The starting design was a 74-residue helical minibinder against a VapC family toxin of a type II toxin-antitoxin system from Pseudomonadota. All structures and outcomes here were computed, and none was tested at the bench.

Target sequence: MIGIDTNVLVRYLVQDEPQQSAKATKLMESFTNEAQGFISITVLLETTWVLERAYKVGRYDIGQVVNTLLRTSALEIQDADQVHLAVRRFEMATCGFADCLLVEQGRANGCHHTLTFDKKALSAGMVVKWTSGVEPEQEE

Starting binder: MSIIFLNFYILQLTIMEKLAIQMYERARRRRAGSGDPEERRRDLEEERRLYEEIQRLAALRRRAKEELERKQAQ

Co-folded model of the target and the binder:
């Protein structure tokens, strides 16, 4: 099993540097069910962020990238069940993929809520306590 | 080519096409706002190159989608 770095995955997806993109393609196509590539949560978050911010890739295509990675049997995706749930959340949200994944990671670890300072993250299911100044009383 | 790798290829072409469109639009905006003839000339050359690239990528993506449909119908 071989780990895949963010730069390798981005070169594969974007095909914007001919020499490195060709090497990335050869590597990605070399993986099998018996000799898998590994993609960590860190790599997924960095990749989706880079696609959105540096390459201005839209939400639909980012979701399709993650879904296609999940469907690739030659790739082992860290916490794939959490990632799958995060994509479904992302499809219904207006925030970034990372917010959706943070919510699903929290849920998988027994968190009742995920707190944020960013109102844009509310569409992922996060909670913003400080932005109202005075919050209603909440359960302990 | 397998269905999964054909899906990746279509994603690659989609991303490349969208990037080329963004670069094309930026070059057009720079040219519209520039009084410098050298900057305008360079932006015109970039626009022409990017327009051709967009057309090439769109054609490749259309063919790849047709191939995917054929494989999925089997």
């Amino acid at each position: 099993m071989i780990g895949i770095d963010t730069n390798v995955l981005v070169r594969y997806l974007v095909q914007d540097e001919p020499q490195q993109s060709a090497k990335a393609t050869k590597l990605m196509e070399s993986f099998t069910n018996e000799a898998q590539g590994f993609i960590s949560i860190t790599v997924l978050l960095e990749t989706t962020w880079v696609l959105e911010r540096a390459y201005k890739v839209g939400r639909y295509d980012i979701g399709q990238v993650v879904n296609t990675l999940l469907r690739t049997s030659a790739l082992e995706i860290q916490d794939a069940d959490q990632v799958h749930l995060a994509v479904r959340r992302f499809e219904m949200a207006t925030c970034g993929f990372a917010d959706c994944l943070l919510v699903e990671q929290g849920r998988a670890n027994g968190c009742h809520h995920t707190l944020t300072f960013d109102k844009k993250a509310l569409s992922a299911g996060m909670v913003v306590k400080w932005t109202s100044g005075v919050e209603p009383e909440q359960e302990e | 080519m397998s269905i999964i790798f054909l899906n990746f290829y279509i994603l690659q072409l989609t991303i490349m096409e969208k990037l080329a469109i963004q670069m094309y639009e930026r070059a057009r905006r720079r040219r519209a706002g520039s009084g410098d003839p050298e900057e305008r000339r360079r932006d015109l050359e970039e626009e022409r190159r990017l327009y051709e690239e967009i057309q090439r990528l769109a054609a490749l993506r259309r063919r790849a989608k047709e191939e995917l449909e054929r494989k999925q119908a089997q």

The binder lay with its first helix across the target. At one end, its I4 touched target R71 and T72, and its F5 touched target E29. Binder F8, L11, Q12, I15 and M16 covered the middle, between target residues 12–15 and 57–72. Farther along, binder K18, L19 and Q22 met target D61, Y55 and K56.

## Candidate 1: T14Y

Binder T14, in the first helix, only grazed target D61. With tyrosine there, the variant was predicted to bind far worse than the start. It had no reliable placement on the target, so no contacts explained the loss, though the ring may have been too bulky. T14 stayed.

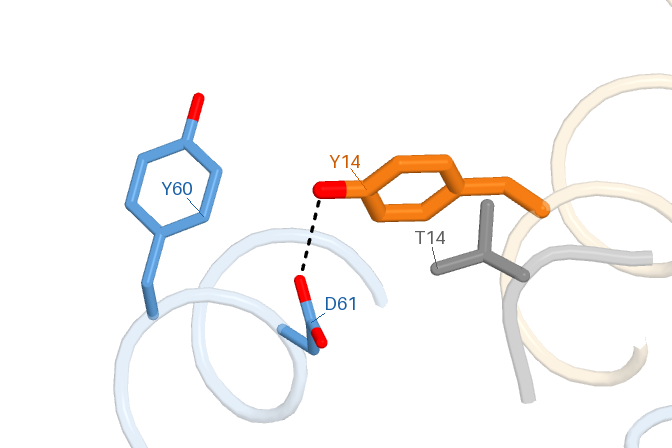
T14Y beside target Y60 and D61, with the old side chain gray, the new one orange and target residues blue. Here and below, any dashes link polar atoms that lie close in one sampled model; the text follows the consensus of the predictions, so the two can differ.

## Candidate 2: L19Y

Binder L19 rested against target Y55. Against the best design so far, still the start, L19Y tied on predicted affinity. The tyrosine met the same target residue, so the ring apparently fitted without adding anything useful. The mutation was not kept.

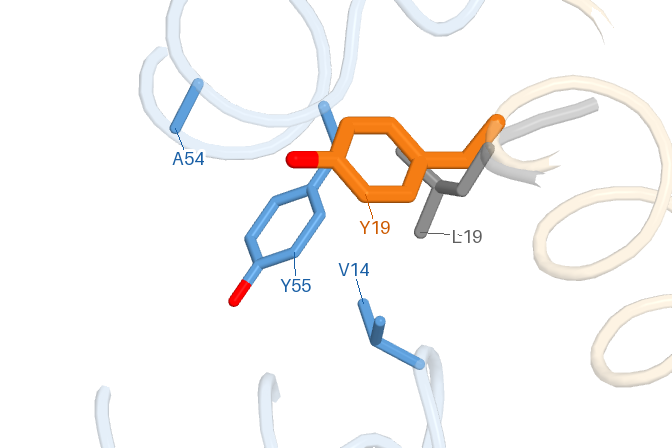
L19Y with target V14, A54 and Y55.

## Candidate 3: M16Y

Binder M16 lay against Q15 in a target loop. Computed against the best design so far, M16Y came out strongly negative for binding. No dependable pose emerged. A rigid ring may not have fitted where flexible methionine could bend around the loop, and M16 was retained.

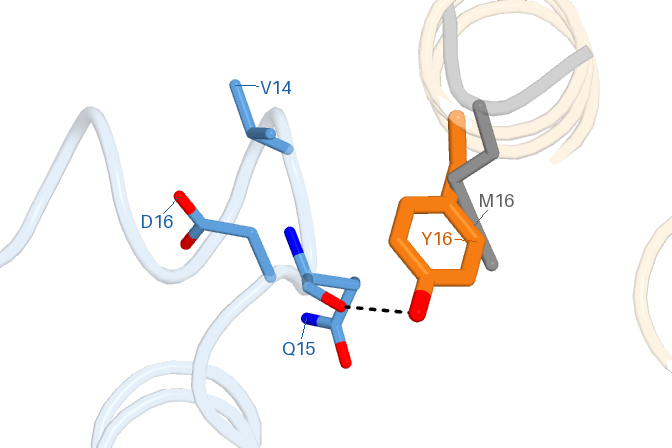
M16Y near target V14, Q15 and D16.

## Candidate 4: L19I

Binder L19, the neighbour of target Y55, became isoleucine. This variant was predicted to associate with the target more readily than the best design so far. I19 still touched target Y55, so the contacts did not explain the gain. Branching closer to the backbone may have given a snugger fit than leucine or tyrosine did. L19I was carried forward.

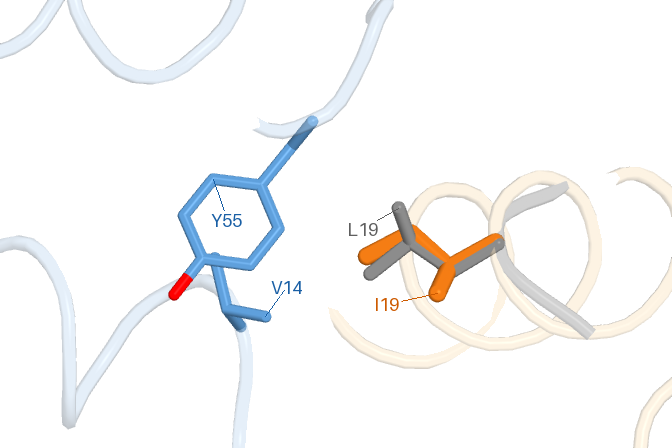
L19I with target V14 and Y55.

## Candidate 5: L11S

Binder L11 sat against Q64, V65 and T68 on a target helix. L11S was expected to lower affinity sharply relative to the best design so far. The variant's placement was uncertain. Small, polar serine probably could not cover the surface that leucine had buried, and L11 stayed.

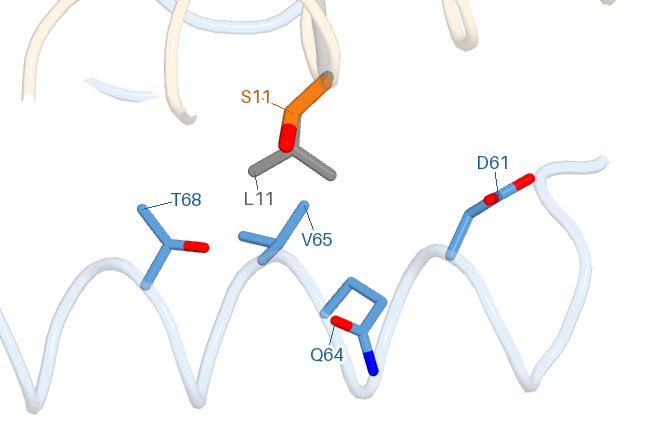
L11S, laid onto the earlier design's pose, with target D61, Q64, V65 and T68.

## Candidate 6: I15M

Binder I15 contacted target V14 and V57. The I15M variant was predicted to bind much worse than the best design so far. It yielded no trustworthy pose to inspect. Since methionine is also hydrophobic, the loss suggested that isoleucine's compact shape mattered. The mutation was dropped.

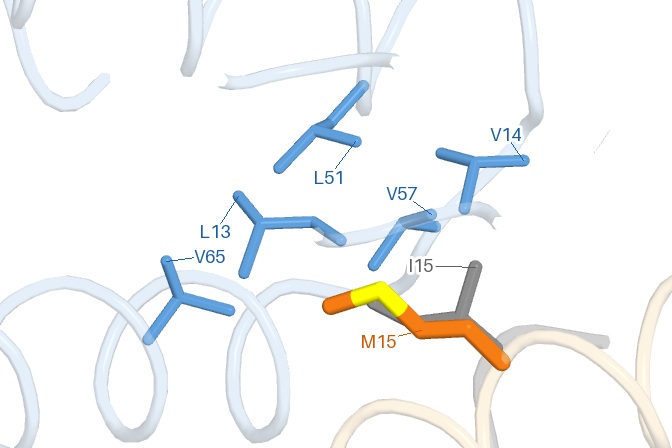
I15M among target L13, V14, L51, V57 and V65.

## Candidate 7: F8A

The ring of binder F8 nestled among target Y12, T68, L69 and T72. Against the best design so far, F8A lost heavily on predicted affinity. Alanine reached only target T68, and the binder sat differently. The ring had probably held the helix in place by filling the space between two target helices. Alanine was not kept.

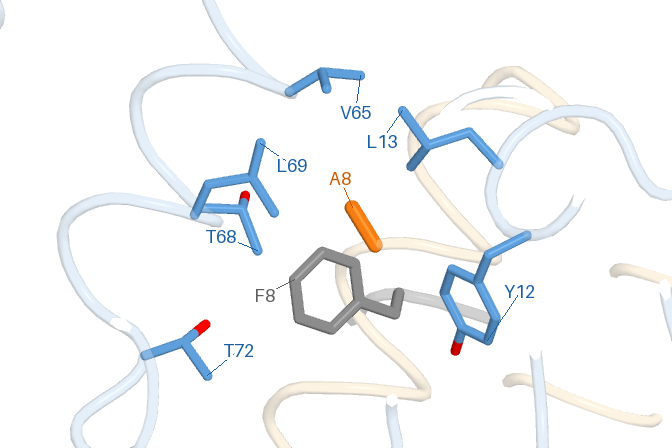
F8A with target Y12, L13, V65, T68, L69 and T72.

## Candidate 8: Q12S

Binder Q12 hydrogen-bonded to the backbone of target Y12 and touched target L13 and Q15. For Q12S, the computed outcome against the best design so far was strongly negative for binding.

Serine hydrogen-bonded to the backbone of target Y12 and L13 and still touched L13, but no longer reached target Q15. Elsewhere, binder K18 settled against target D61, while binder I15 lost target V14. The added hydrogen bond apparently could not make up for the packing that the longer glutamine had supported. Q12 stayed.

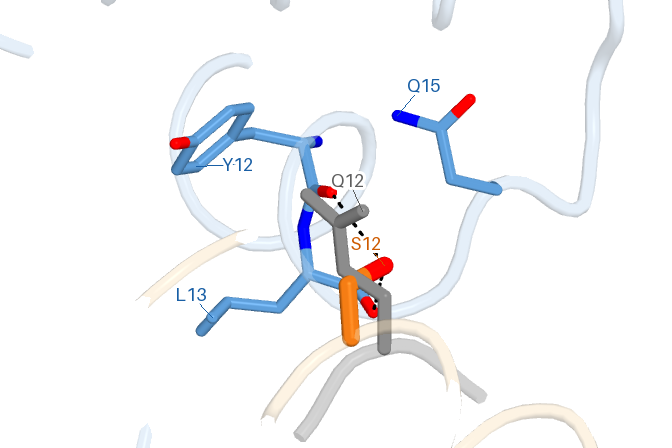
Q12S beside target Y12, L13 and Q15.

## Candidate 9: F8H

Binder F8, in contact with target Y12, T68, L69 and T72, became histidine. The variant was predicted to associate more readily than the best design so far.

H8 gave up target L69 but stayed against Y12, T68 and T72, and it formed hydrogen bonds to target Y12 and T72. Unlike alanine, histidine kept a flat ring in the site. Unlike phenylalanine, it offered ring nitrogens, which likely suited these hydroxyl-bearing neighbours. F8H was carried forward with L19I.

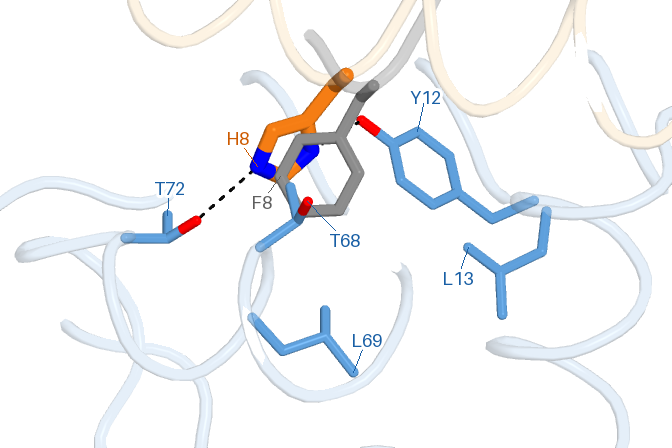
F8H among target Y12, L13, T68, L69 and T72.

## Candidate 10: M16Q

Binder M16 still leaned on target Q15. M16Q was expected to leave affinity about level with the best design so far. Glutamine only brushed target V14 and Q15. Taken with M16Y, this suggested that methionine's contact was dispensable, and that the position accepted a flexible chain more easily than a bulky ring. M16 remained.

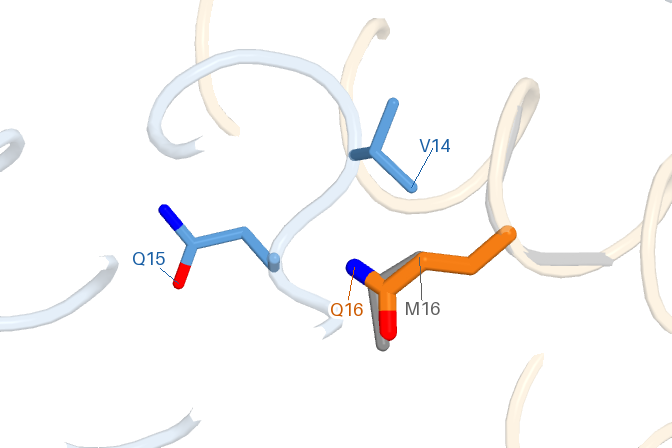
M16Q near target V14 and Q15.

## Candidate 11: N7E

Binder N7, in the first helix, had no consistent contact with the target. The N7E variant was predicted to bind better than the best design so far.

E7 formed a salt bridge with target R71, and binder I4 gained contact with the same arginine. Glutamate's negative charge and extra length probably let it engage a positive group that asparagine had left unused. N7E was carried forward with F8H and L19I.

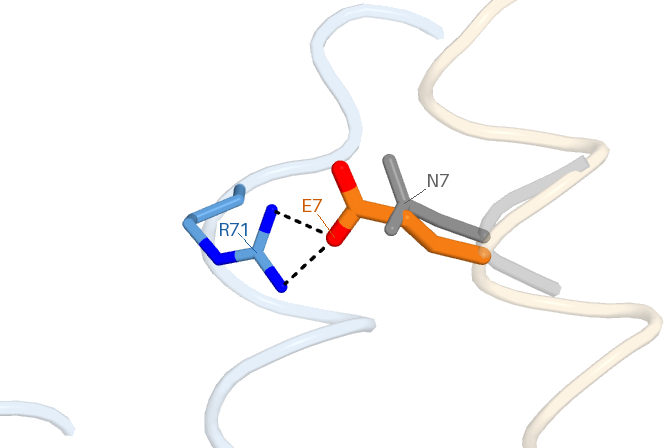
N7E with target R71.

## Candidate 12: I15Y

At this stage, binder I15 touched target V14. Against the best design so far, I15Y lost by a wide margin on predicted affinity.

Tyrosine reached target L13, V14, V57 and V65 and hydrogen-bonded to the backbone of target D61, while binder I19 picked up target V14. However, binder F5 lost target E29, and binder Q22 lost its hydrogen bond to target K56. The large ring may have gained local contacts by unsettling both ends of the interface. As with methionine, a longer side chain seemed a poor match, and I15 stayed.

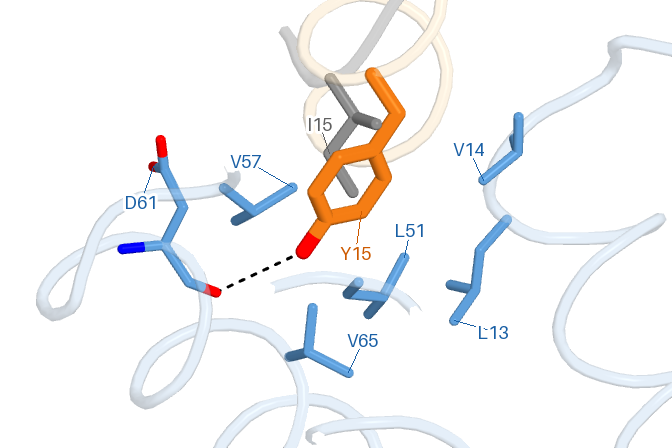
I15Y among target L13, V14, L51, V57, D61 and V65.

## Candidate 13: F5L

Binder F5, near the start of the first helix, rested on target M28 and E29. Computed against the best design so far, F5L was flat for binding. Leucine made only glancing contact with target E29, which suggested that the ring's packing had contributed little. F5 was retained.

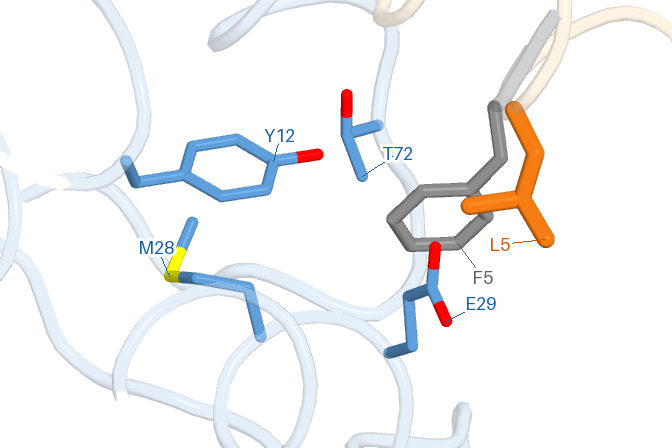
F5L with target Y12, M28, E29 and T72.

## Candidate 14: Q22Y

Binder Q22 lay against K56 in a target loop and hydrogen-bonded to its backbone. The Q22Y variant was predicted to associate about as readily as the best design so far. Tyrosine kept the packing without the hydrogen bond. Either that bond was worth little at the edge of the interface, or the ring compensated for it. Q22 stayed.

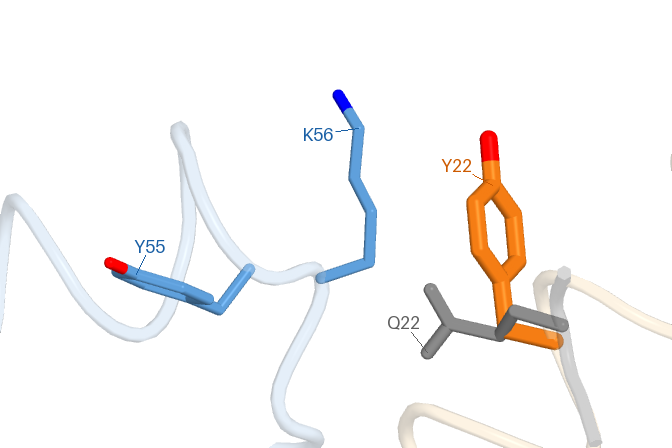
Q22Y beside target Y55 and K56.

## Candidate 15: F5Q

Binder F5, still against target M28 and E29, became glutamine. F5Q was expected to leave the affinity of the best design so far essentially intact. Q5 held no lasting target contact, while binder Q12 gained packing against target Y12. Together with F5L, this pointed to a minor role for position 5. The mutation was not kept.

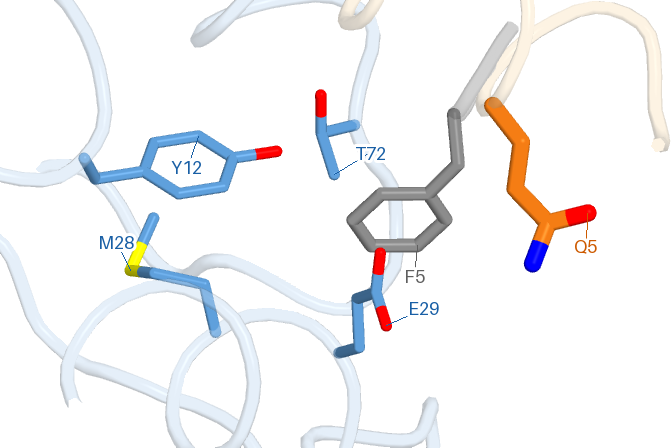
F5Q with target Y12, M28, E29 and T72.

## Candidate 16: R63E

Binder R63, in the second helix, made no sustained contact with the target. The R63E variant was predicted to bind about as well as the best design so far. Glutamate found no partner on the target either, so the charge reversal was probably too remote to matter. R63 remained.

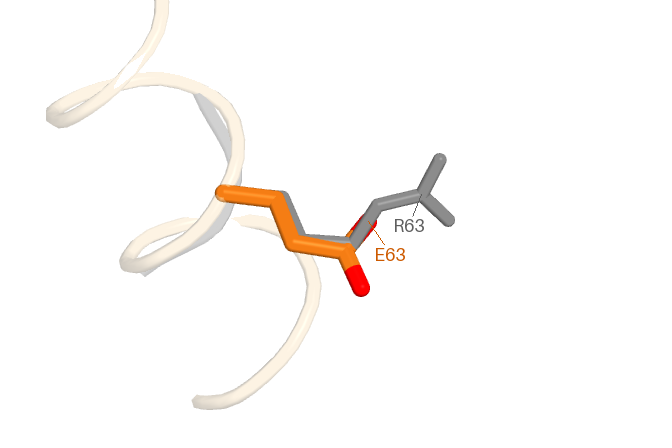
R63E, with no target residue close enough to be drawn.

## The final design

The best design overall was N7E+F8H+L19I. It was predicted to bind far better than the start, and its interface was modelled with confidence.

Final binder: MSIIFLEHYILQLTIMEKIAIQMYERARRRRAGSGDPEERRRDLEEERRLYEEIQRLAALRRRAKEELERKQAQ

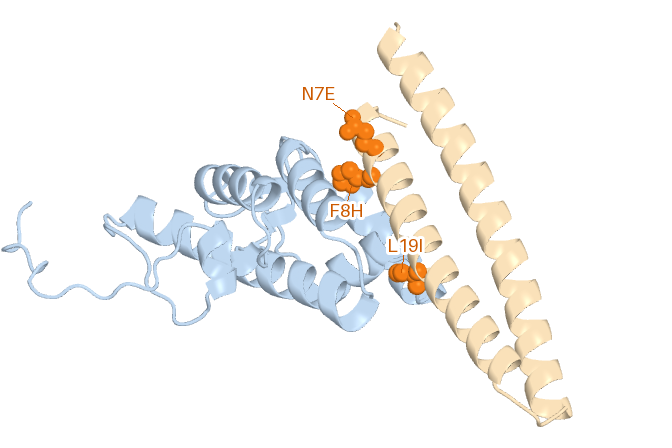
The whole final complex, with the target pale blue, the binder pale orange and the side chains of binder E7, H8 and I19 as orange spheres.

## What this target wanted

The predictions favored one helix anchored through binder positions 8, 11, 12 and 15. Position 8 did best with a ring able to hydrogen-bond to target Y12 and T72. Position 11 favored hydrophobic leucine against target Q64, V65 and T68. Position 12 favored glutamine, long enough to bond to the backbone of target Y12 while reaching target Q15, and position 15 favored compact isoleucine beside target V14.

Around that core, the predictions favored glutamate at binder position 7, opposite target R71, and isoleucine at 19, against target Y55. Binder I4 and K18, the latter salt-bridged to target D61, also lay in the final interface, but their importance went untested. Positions 5, 22 and 63 tolerated the substitutions tried.

The predictions argued against shrinking binder positions 8, 11 or 12 to very small side chains, lengthening position 15, or placing tyrosine at 14 or 16. Extra contacts alone did not ensure better predicted binding: they seemed to help when the surrounding fit was preserved.